Client: The target is the anaerobic ribonucleoside-triphosphate reductase-activating protein from Bacillales, possibly just one domain of it, and the binder is an 85-residue minibinder.

Target sequence: MKVINILHDSIVDGAGFRSVVFFSGCIHHCHGCHNPQSWNITNGKDMSQADIFTELIENELTNVTLSGGDPFLQSKEVSELAKALKDAGKNIWCYTGYLFEDLLGNPFHRHLLEQIDVLVDGPFELAKRDLSLLYKGSNNQRIIDVPRSLTDGRIQLYKQ

Starting binder: QANRKRLKRGFRPAVREFIIQYIEKKGGKLNKKEIFKETETELLRKFRRVIKRDLGENPDNSELREELKELMEEVFDELEEEYNQ

This is the structural model for those sequences.
Amino acid sequence: MKVINILHDSIVDGAGFRSVVFFSGCIHHCHGCHNPQSWNITNGKDMSQADIFTELIENELTNVTLSGGDPFLQSKEVSELAKALKDAGKNIWCYTGYLFEDLLGNPFHRHLLEQIDVLVDGPFELAKRDLSLLYKGSNNQRIIDVPRSLTDGRIQLYKQ
Amino acid sequence: QANRKRLKRGFRPAVREFIIQYIEKKGGKLNKKEIFKETETELLRKFRRVIKRDLGENPDNSELREELKELMEEVFDELEEEYNQ
């Protein structure tokens, strides 16, 4: 998998202390993006699933956030990692520029979506930027409870 | 400055989630003295990491420990009330 870095003990990239994996690769190229260096997948280094998993598990009583460019560009490999992390008891948040509805309708993306507990979806939109928001950058983005949304057959927003 | 305010809003939920995860790992038993004893050191380490990395500050250890203790007391009181309802 192509990874920019792993940041441990974030408290702003999802609820709780989180280890954040910043993947490389993005096709959204949002105007005003905070991390345009992440758009090119070759700016990431190669990390094995086992090495990423080991680093994340060693930080006990923390959970995981998938972020960076867009984790869904590497959805097959990221899905396998996410499943292993969930089997180890980790809660998973994911940031994406895709929309939940579009991910659900695509079999290749659905496998990763099904491993995620909370999805922050939608592209960053500079005109809707709001620095007071917790866990999202612009007002158009949604914070979605994925298991509940899948069960109910409609989007359920995350409640803390 | 806006980053500092947003960062501070994340501390309470982070400590709360950490304590809840510890309780669940130990079978859901609420023992305040044991929970504080077993979680304080790691929470202090994480709290210091966040402050140093994200705020560029290096607070006095006793000051940071007192802030964390006050926050843990508040969180535990909330959890006790929730578990008794």
């Amino acid at each position: 998998m192509k990874v920019i870095n792993i940041l441990h003990d974030s408290i702003v990239d999802g609820a709780g202390f989180r280890s954040v994996v910043f993947f490389s690769g993005c096709i959204h190229h949002c105007h005003g993006c905070h991390n345009p260096q992440s758009w090119n997948i070759t700016n990431g280094k190669d990390m094995s699933q086992a090495d990423i998993f080991t680093e994340l598990i060693e930080n006990e009583l923390t959970n995981v956030t998938l972020s960076g460019g867009d984790p869904f560009l590497q959805s097959k490999e990221v899905s396998e990692l996410a499943k292993a992390l969930k089997d180890a008891g980790k809660n998973i948040w994911c940031y994406t520029g895709y929309l939940f509805e579009d991910l659900l309708g695509n079999p290749f993306h659905r496998h990763l979506l099904e491993q995620i507990d909370v999805l922050v979806d939608g592209p960053f939109e500079l005109a809707k930027r709001d620095l007071s928001l917790l866990y999202k950058g612009s007002n158009n983005q949604r914070i979605i409870d994925v298991p509940r949304s899948l069960t109910d057959g409609r989007i359920q927003l995350y409640k803390q | 400055q806006a980053n500092r305010k947003r960062l501070k809003r994340g501390f309470r939920p982070a400590v709360r989630e950490f304590i809840i995860q510890y309780i669940e790992k130990k079978g859901g038993k609420l023992n305040k003295k044991e929970i504080f004893k077993e979680t304080e050191t790691e929470l202090l380490r994480k709290f210091r990491r966040v402050i140093k990395r994200d705020l560029g500050e290096n607070p006095d250890n006793s000051e940071l420990r007192e802030e964390l203790k006050e926050l843990m007391e508040e969180v535990f009181d909330e959890l006790e009330e929730e578990y008794n309802q």

Where do they meet?

Consultant: Two binder helices lie against the target's stretch from Leu7 to Phe17, with Asn59 to Asn63 and the loop around Ser132 nearby. The site mixes nonpolar side chains, including Ile11, Phe17 and Leu61, with acidic Asp9 and Glu60. All structures and effects here come from computed predictions, not measurements.

Client: What does the swap Phe47Leu do in the binder's second helix?

Consultant: The modelled interaction gets stronger. Phe47 has no lasting contact with the target, whereas Leu47 packs against the target's Phe17. The smaller, branched side chain probably fits better beside that ring. Leu47 is carried forward.

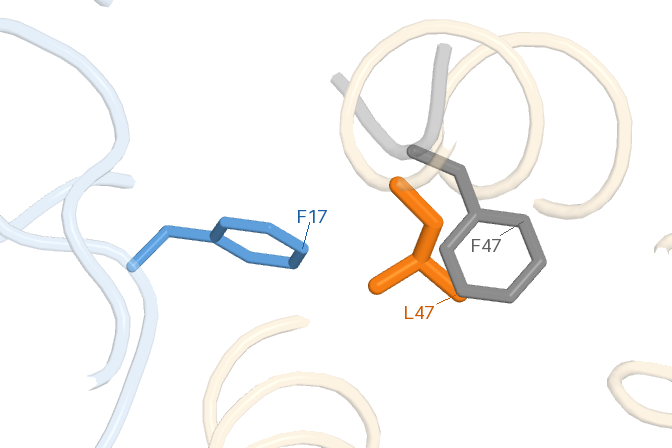
Phe47Leu beside the target's Phe17, with the old side chain gray, the new one orange and target residues blue. These views use one predicted model apiece and draw its polar contacts as dashes; a bond that most other predictions lack is treated as absent in the text.

Client: With that in place, what about Lys25Arg and Arg49Pro?

Consultant: This variant is predicted to bind much worse and is dropped. In the first helix, Lys25's salt bridge to the target's Glu60 gives way to Arg25 packing on Leu61. In the second, Pro49 loses arginine's salt bridge to the target's Asp9. Proline also disrupts helices, making it a likely culprit, though this step cannot separate the swaps.

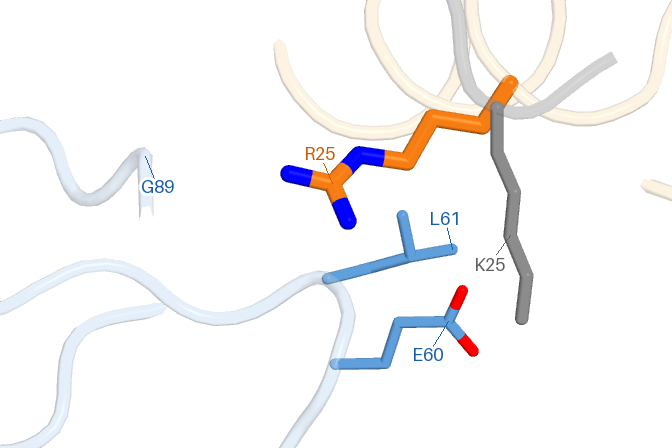
Lys25Arg with the target's Glu60 and Leu61.

Client: And Glu17Asp with Lys46Arg?

Consultant: The pair is favored by the calculation, and both swaps stay. The binder's Asp17 still rests on the target's Gly16 and adds a hydrogen bond to Asn63. Arg46 preserves lysine's links to the target's Asp9, Phe17 and Asn59, and also hydrogen-bonds to the Glu60 backbone. Arginine's broad charged tip suits bridging several partners, but either swap could supply the gain.

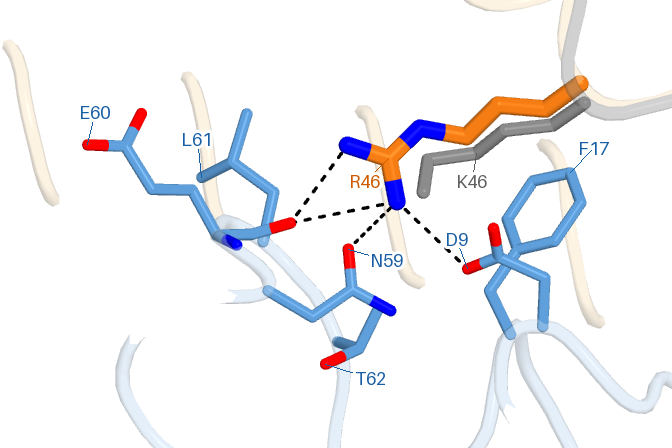
Lys46Arg among the target's Asp9, Phe17, Asn59 and Glu60.

Client: How do Leu43Gln and Val50Leu fare in the second helix?

Consultant: They are computed to be very unfavorable, with no reliable placement of the binder, and are discarded. In the best design so far, Leu43 touches the target's Phe17 and Val50 touches Ile11. Glutamine may be too polar for its spot, or leucine too bulky.

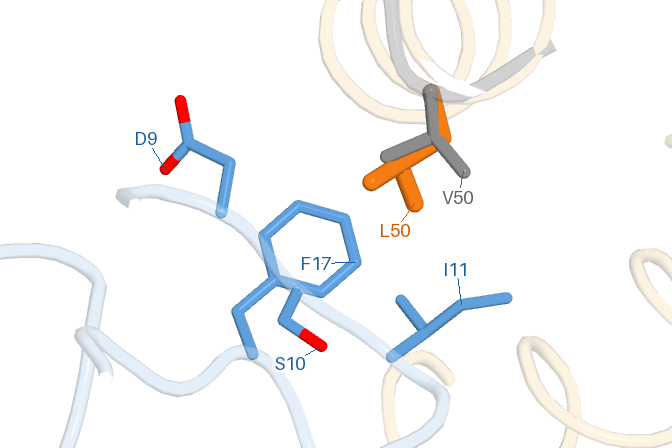
Val50Leu near the target's Ile11 and Phe17.

Client: What happens with Asn84Gly, in the binder's tail?

Consultant: Predicted binding is essentially unchanged. Neither residue makes sustained contact with the target, so there is little to gain or lose. Asn84 remains.

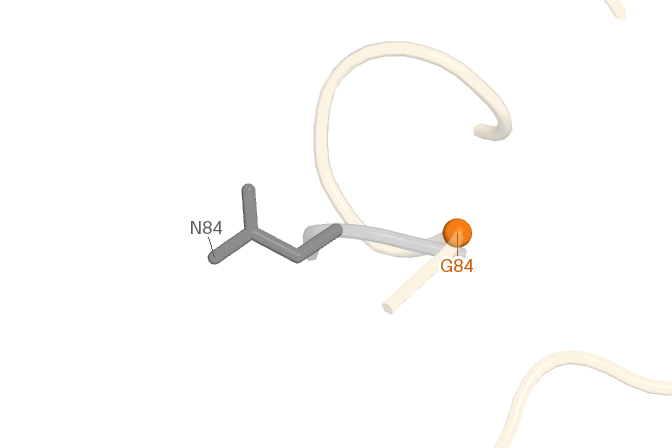
Asn84Gly, with no target residue close enough to draw.

Client: Suppose we combine Pro13Arg, Phe18Leu and Arg53Tyr.

Consultant: That is expected to be a far weaker binder, and its position on the target becomes uncertain. Pro13 had rested on the target's Ala15, and Phe18 on Phe17 and Leu61. Arg53 had lain against the target's Leu7 while hydrogen-bonding to the backbone of His8 and Asp9. Reduced nonpolar coverage or lost backbone bonds could explain it. None of the swaps is kept.

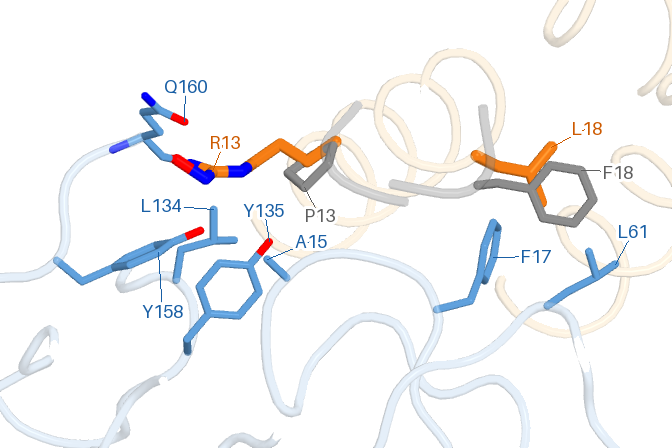
Pro13Arg and Phe18Leu near the target's Ala15, Phe17 and Leu61.

Client: What about Gln21Leu, Arg46Thr and Arg53Gln?

Consultant: The calculation strongly disfavors them and settles on no trustworthy arrangement, so they are set aside. Leucine cannot reproduce Gln21's side-chain hydrogen bond to the target's Leu61 backbone. Threonine is too short and lacks the charge for Arg46's network around the target's Asp9, while glutamine may not span Arg53's backbone partners. Any of these losses could matter.

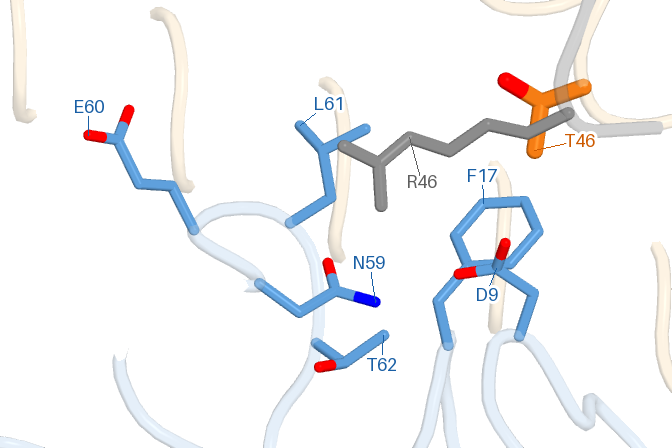
Arg46Thr with the target's Asp9, Phe17, Asn59 and Glu60.

Client: And Ala14Asp with Asp17His, in the first helix?

Consultant: The modelled interaction gets much weaker, with no dependable docking, and both are rejected. Ala14 nestles among the target's Ile11, Gly16 and Phe17, where a larger, charged group would probably be costly to bury. Histidine at binder position 17 might also crowd the target's Gly16 or lose the bond to Asn63.

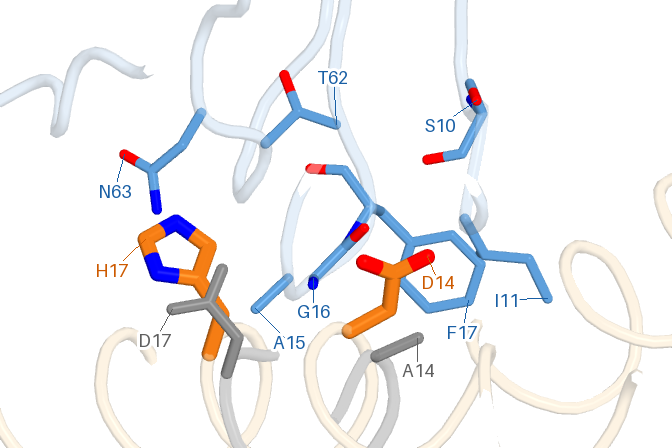
Ala14Asp and Asp17His laid onto the earlier design's pose, near the target's Ile11, Gly16, Phe17 and Asn63.

Client: What does Gln21Phe do alone?

Consultant: It is predicted to bind far worse, so Gln21 stays. The ring packs on the target's Glu60 and Leu61 but gives up the hydrogen bond to Leu61's backbone. The binder's Arg46 gains contact with Leu61 yet loses its bonds to Asn59 and Glu60, and Leu47 leaves the target's Phe17. The bulky ring seems to disturb its neighbors as well as removing a polar anchor.

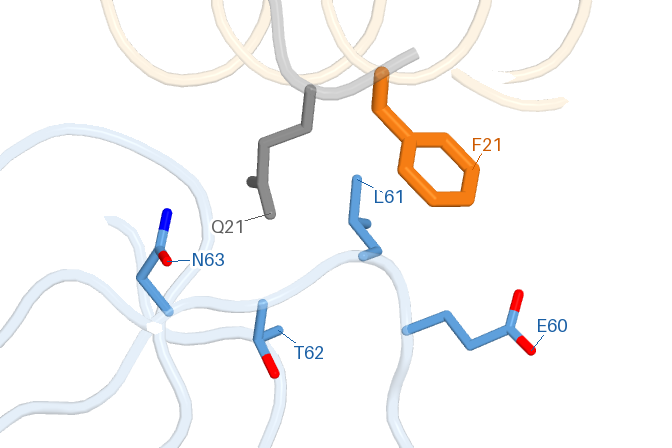
Gln21Phe beside the target's Glu60 and Leu61.

Client: How about Ala2Val, Arg6Val and Asp54Asn?

Consultant: Together they are computed to be favorable, and all are carried forward. Val2 reaches the target's Val12, which alanine did not steadily touch. Val6 trades arginine's hydrogen bond to the target's Leu133 backbone for packing on Ser132 and Leu134. Asn54 only grazes Val12, and the binder's Arg46 now packs on Asp9 too. Extra nonpolar contact is a plausible reason, though no single swap can be credited.

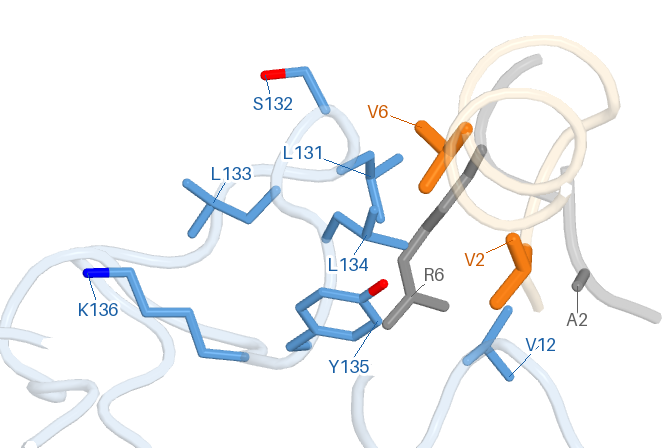
Arg6Val and Ala2Val near the target's Val12, Ser132, Leu133 and Leu134.

Client: From there, what do Val50Lys, Ile51Asn and Glu57Leu do?

Consultant: The result is expected to be a much weaker binder, with no well-defined position, and is dropped. Of the original residues, only Val50 steadily touches the target, at Ile11, where lysine would put a charge beside a nonpolar surface. Ile51 might matter indirectly by supporting the binder's fold.

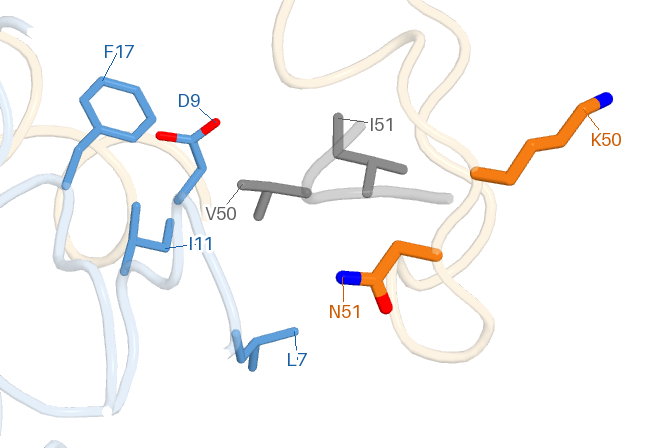
Val50Lys and Ile51Asn laid onto the earlier design's pose, near the target's Asp9, Ile11 and Phe17.

Client: And Pro13Val in the first helix?

Consultant: The modelled interaction holds about steady. Valine rests on the target's Ala15 as proline does, so either small nonpolar residue seems adequate. A new hydrogen bond from the binder's Asn3 to the target's Leu131 backbone brings no clear benefit. Pro13 is retained.

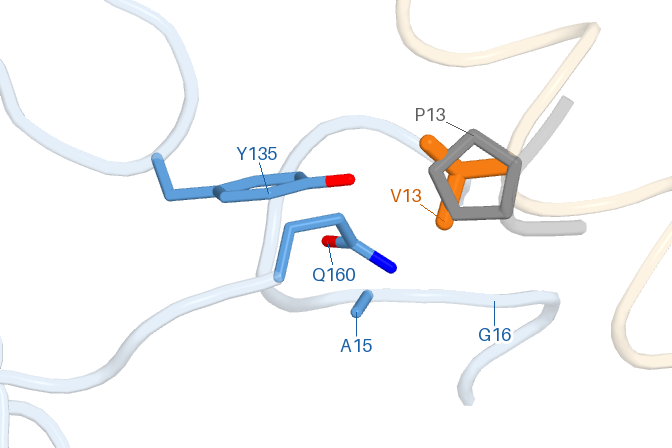
Pro13Val beside the target's Ala15.

Client: What follows from Asp17Phe, Leu43Ile and Arg53Lys?

Consultant: Predicted binding gets much worse, and they are not adopted. The new ring covers the target's Ala15 and Gly16, but Ile43 loses leucine's contact with the target's Phe17. Lys53 still touches the target's Leu7, without arginine's backbone bonds. The binder's Gln21 and Lys25 also let go of Leu61 and Glu60, although Arg46 picks up Leu61. Even conservative swaps can apparently cost contacts, but the blame cannot be divided here.

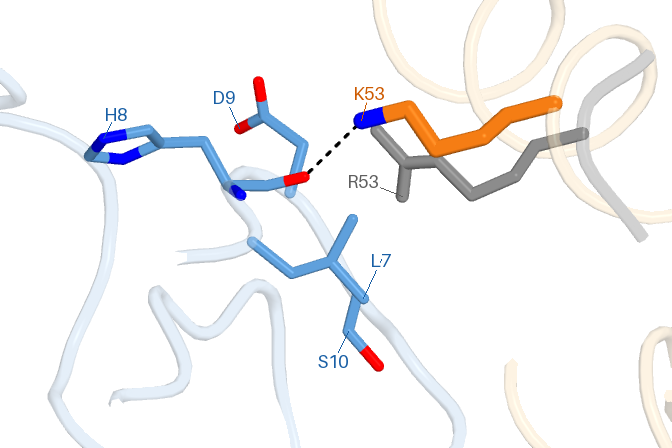
Arg53Lys with the target's Leu7, His8 and Asp9.

Client: What about Asn58Asp, in a binder loop?

Consultant: The calculation is about neutral on it. Neither side chain engages the target, so the added charge probably just faces solvent. Asn58 stays.

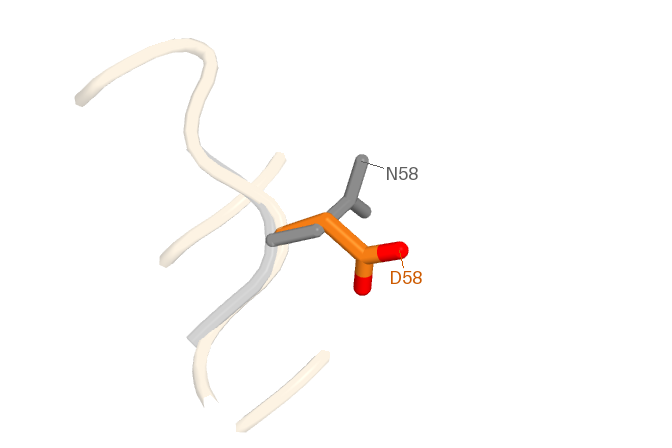
Asn58Asp, with no target residue near enough to draw.

Client: And Gln1Met, Asn3His and Arg49Lys?

Consultant: This version is predicted to bind about as well, so the best design so far stands. Binder position 1 stays clear of the target, and His3 loses only a glancing touch on Leu131. Lys49 preserves the salt bridge to the target's Asp9, suggesting either positive side chain can serve.

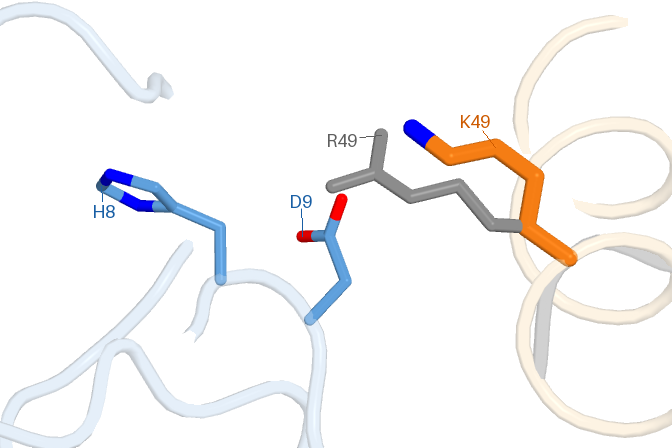
Arg49Lys with the target's His8 and Asp9.

Client: How do Gly10Ala and Lys25Arg work together?

Consultant: The modelled interaction hardly changes, and neither is kept. Gly10 brushes the target's Ile11, Leu134 and Tyr135, while Ala10 packs on Ile11. This time Arg25 holds the salt bridge to the target's Glu60 and also touches Leu61. That tolerance points to Arg49Pro as the main problem in the earlier pairing.

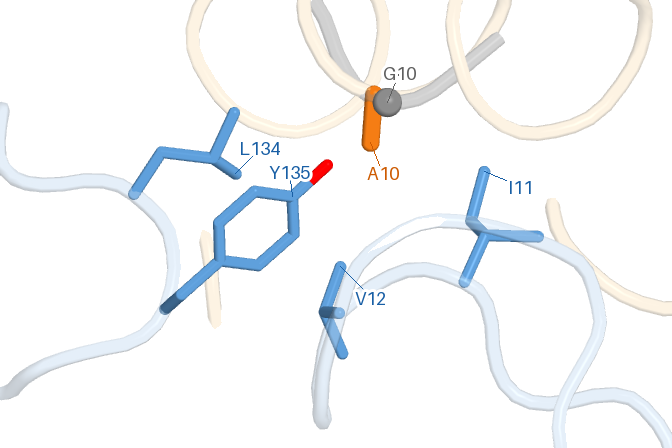
Gly10Ala near the target's Ile11, Leu134 and Tyr135.

Client: What if Pro13Val is paired with Val50Lys?

Consultant: The pair is heavily disfavored by the calculation and is discarded. Val13 touches the target's Ala15 and Gln160. Lys50 packs on the target's Asp9 and Ile11 and bonds to the backbone of His8 and Asp9. Despite these and other new contacts, the binder's Gln21 loses Leu61 and Val6 loses Leu134. Since Pro13Val alone is neutral, lysine is the likely cause, perhaps by shifting the binder's seating.

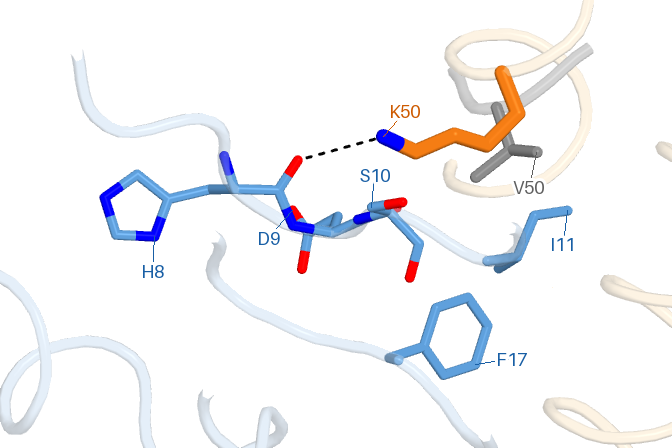
Val50Lys with the target's His8, Asp9 and Ile11.

Client: And Val50Lys with Ile51Asn?

Consultant: They are computed to be strongly unfavorable, leaving the binding arrangement unresolved, and are rejected. The earlier loss therefore does not require Glu57Leu. Replacing Val50's compact contact with the target's Ile11 is the common thread, though making binder position 51 polar may add to the cost.

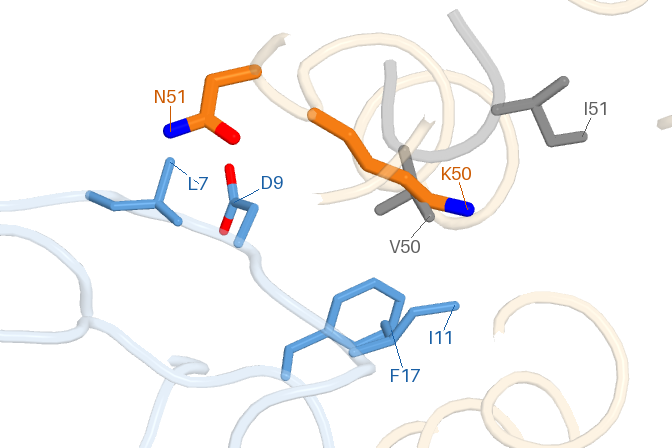
Val50Lys and Ile51Asn near the target's Asp9, Ile11 and Phe17.

Client: Which design is best overall?

Consultant: The one carrying Ala2Val, Arg6Val, Glu17Asp, Lys46Arg, Phe47Leu and Asp54Asn. It is expected to be a far stronger binder than the start, and its interface is predicted with confidence.

Final binder: QVNRKVLKRGFRPAVRDFIIQYIEKKGGKLNKKEIFKETETELLRRLRRVIKRNLGENPDNSELREELKELMEEVFDELEEEYNQ

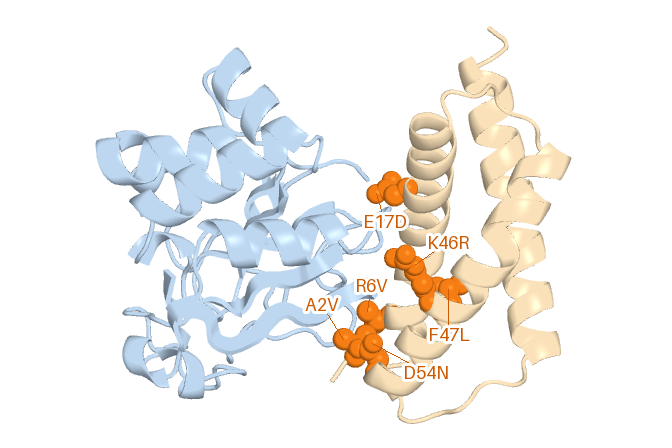
The final complex, with the target pale blue, the binder pale orange and side chains that differ from the start as orange spheres.

Client: So what does this target want from a binder?

Consultant: The predictions favor close nonpolar packing around the target's Ile11, Phe17 and Leu61. The binder supplies it with small Ala14, compact Val50, aromatic Phe11 and Phe18, and leucines at 7, 43 and 47. Val2 and Val6 extend it to the target's Val12 and Leu134.

Around that patch, they favor the binder's Gln21 bonding to the Leu61 backbone, short Asp17 against Gly16, and arginines at 46 and 53 reaching the target's Asp9 and nearby backbone. Lysine or arginine appears acceptable at binder positions 25 and 49, facing Glu60 and Asp9.

They disfavor phenylalanine at binder position 21 and, judging from combined swaps, charge at 14 or 50, proline at 49, rings at 17 and replacing Arg53. Added contacts tend not to pay in these models when established ones are displaced.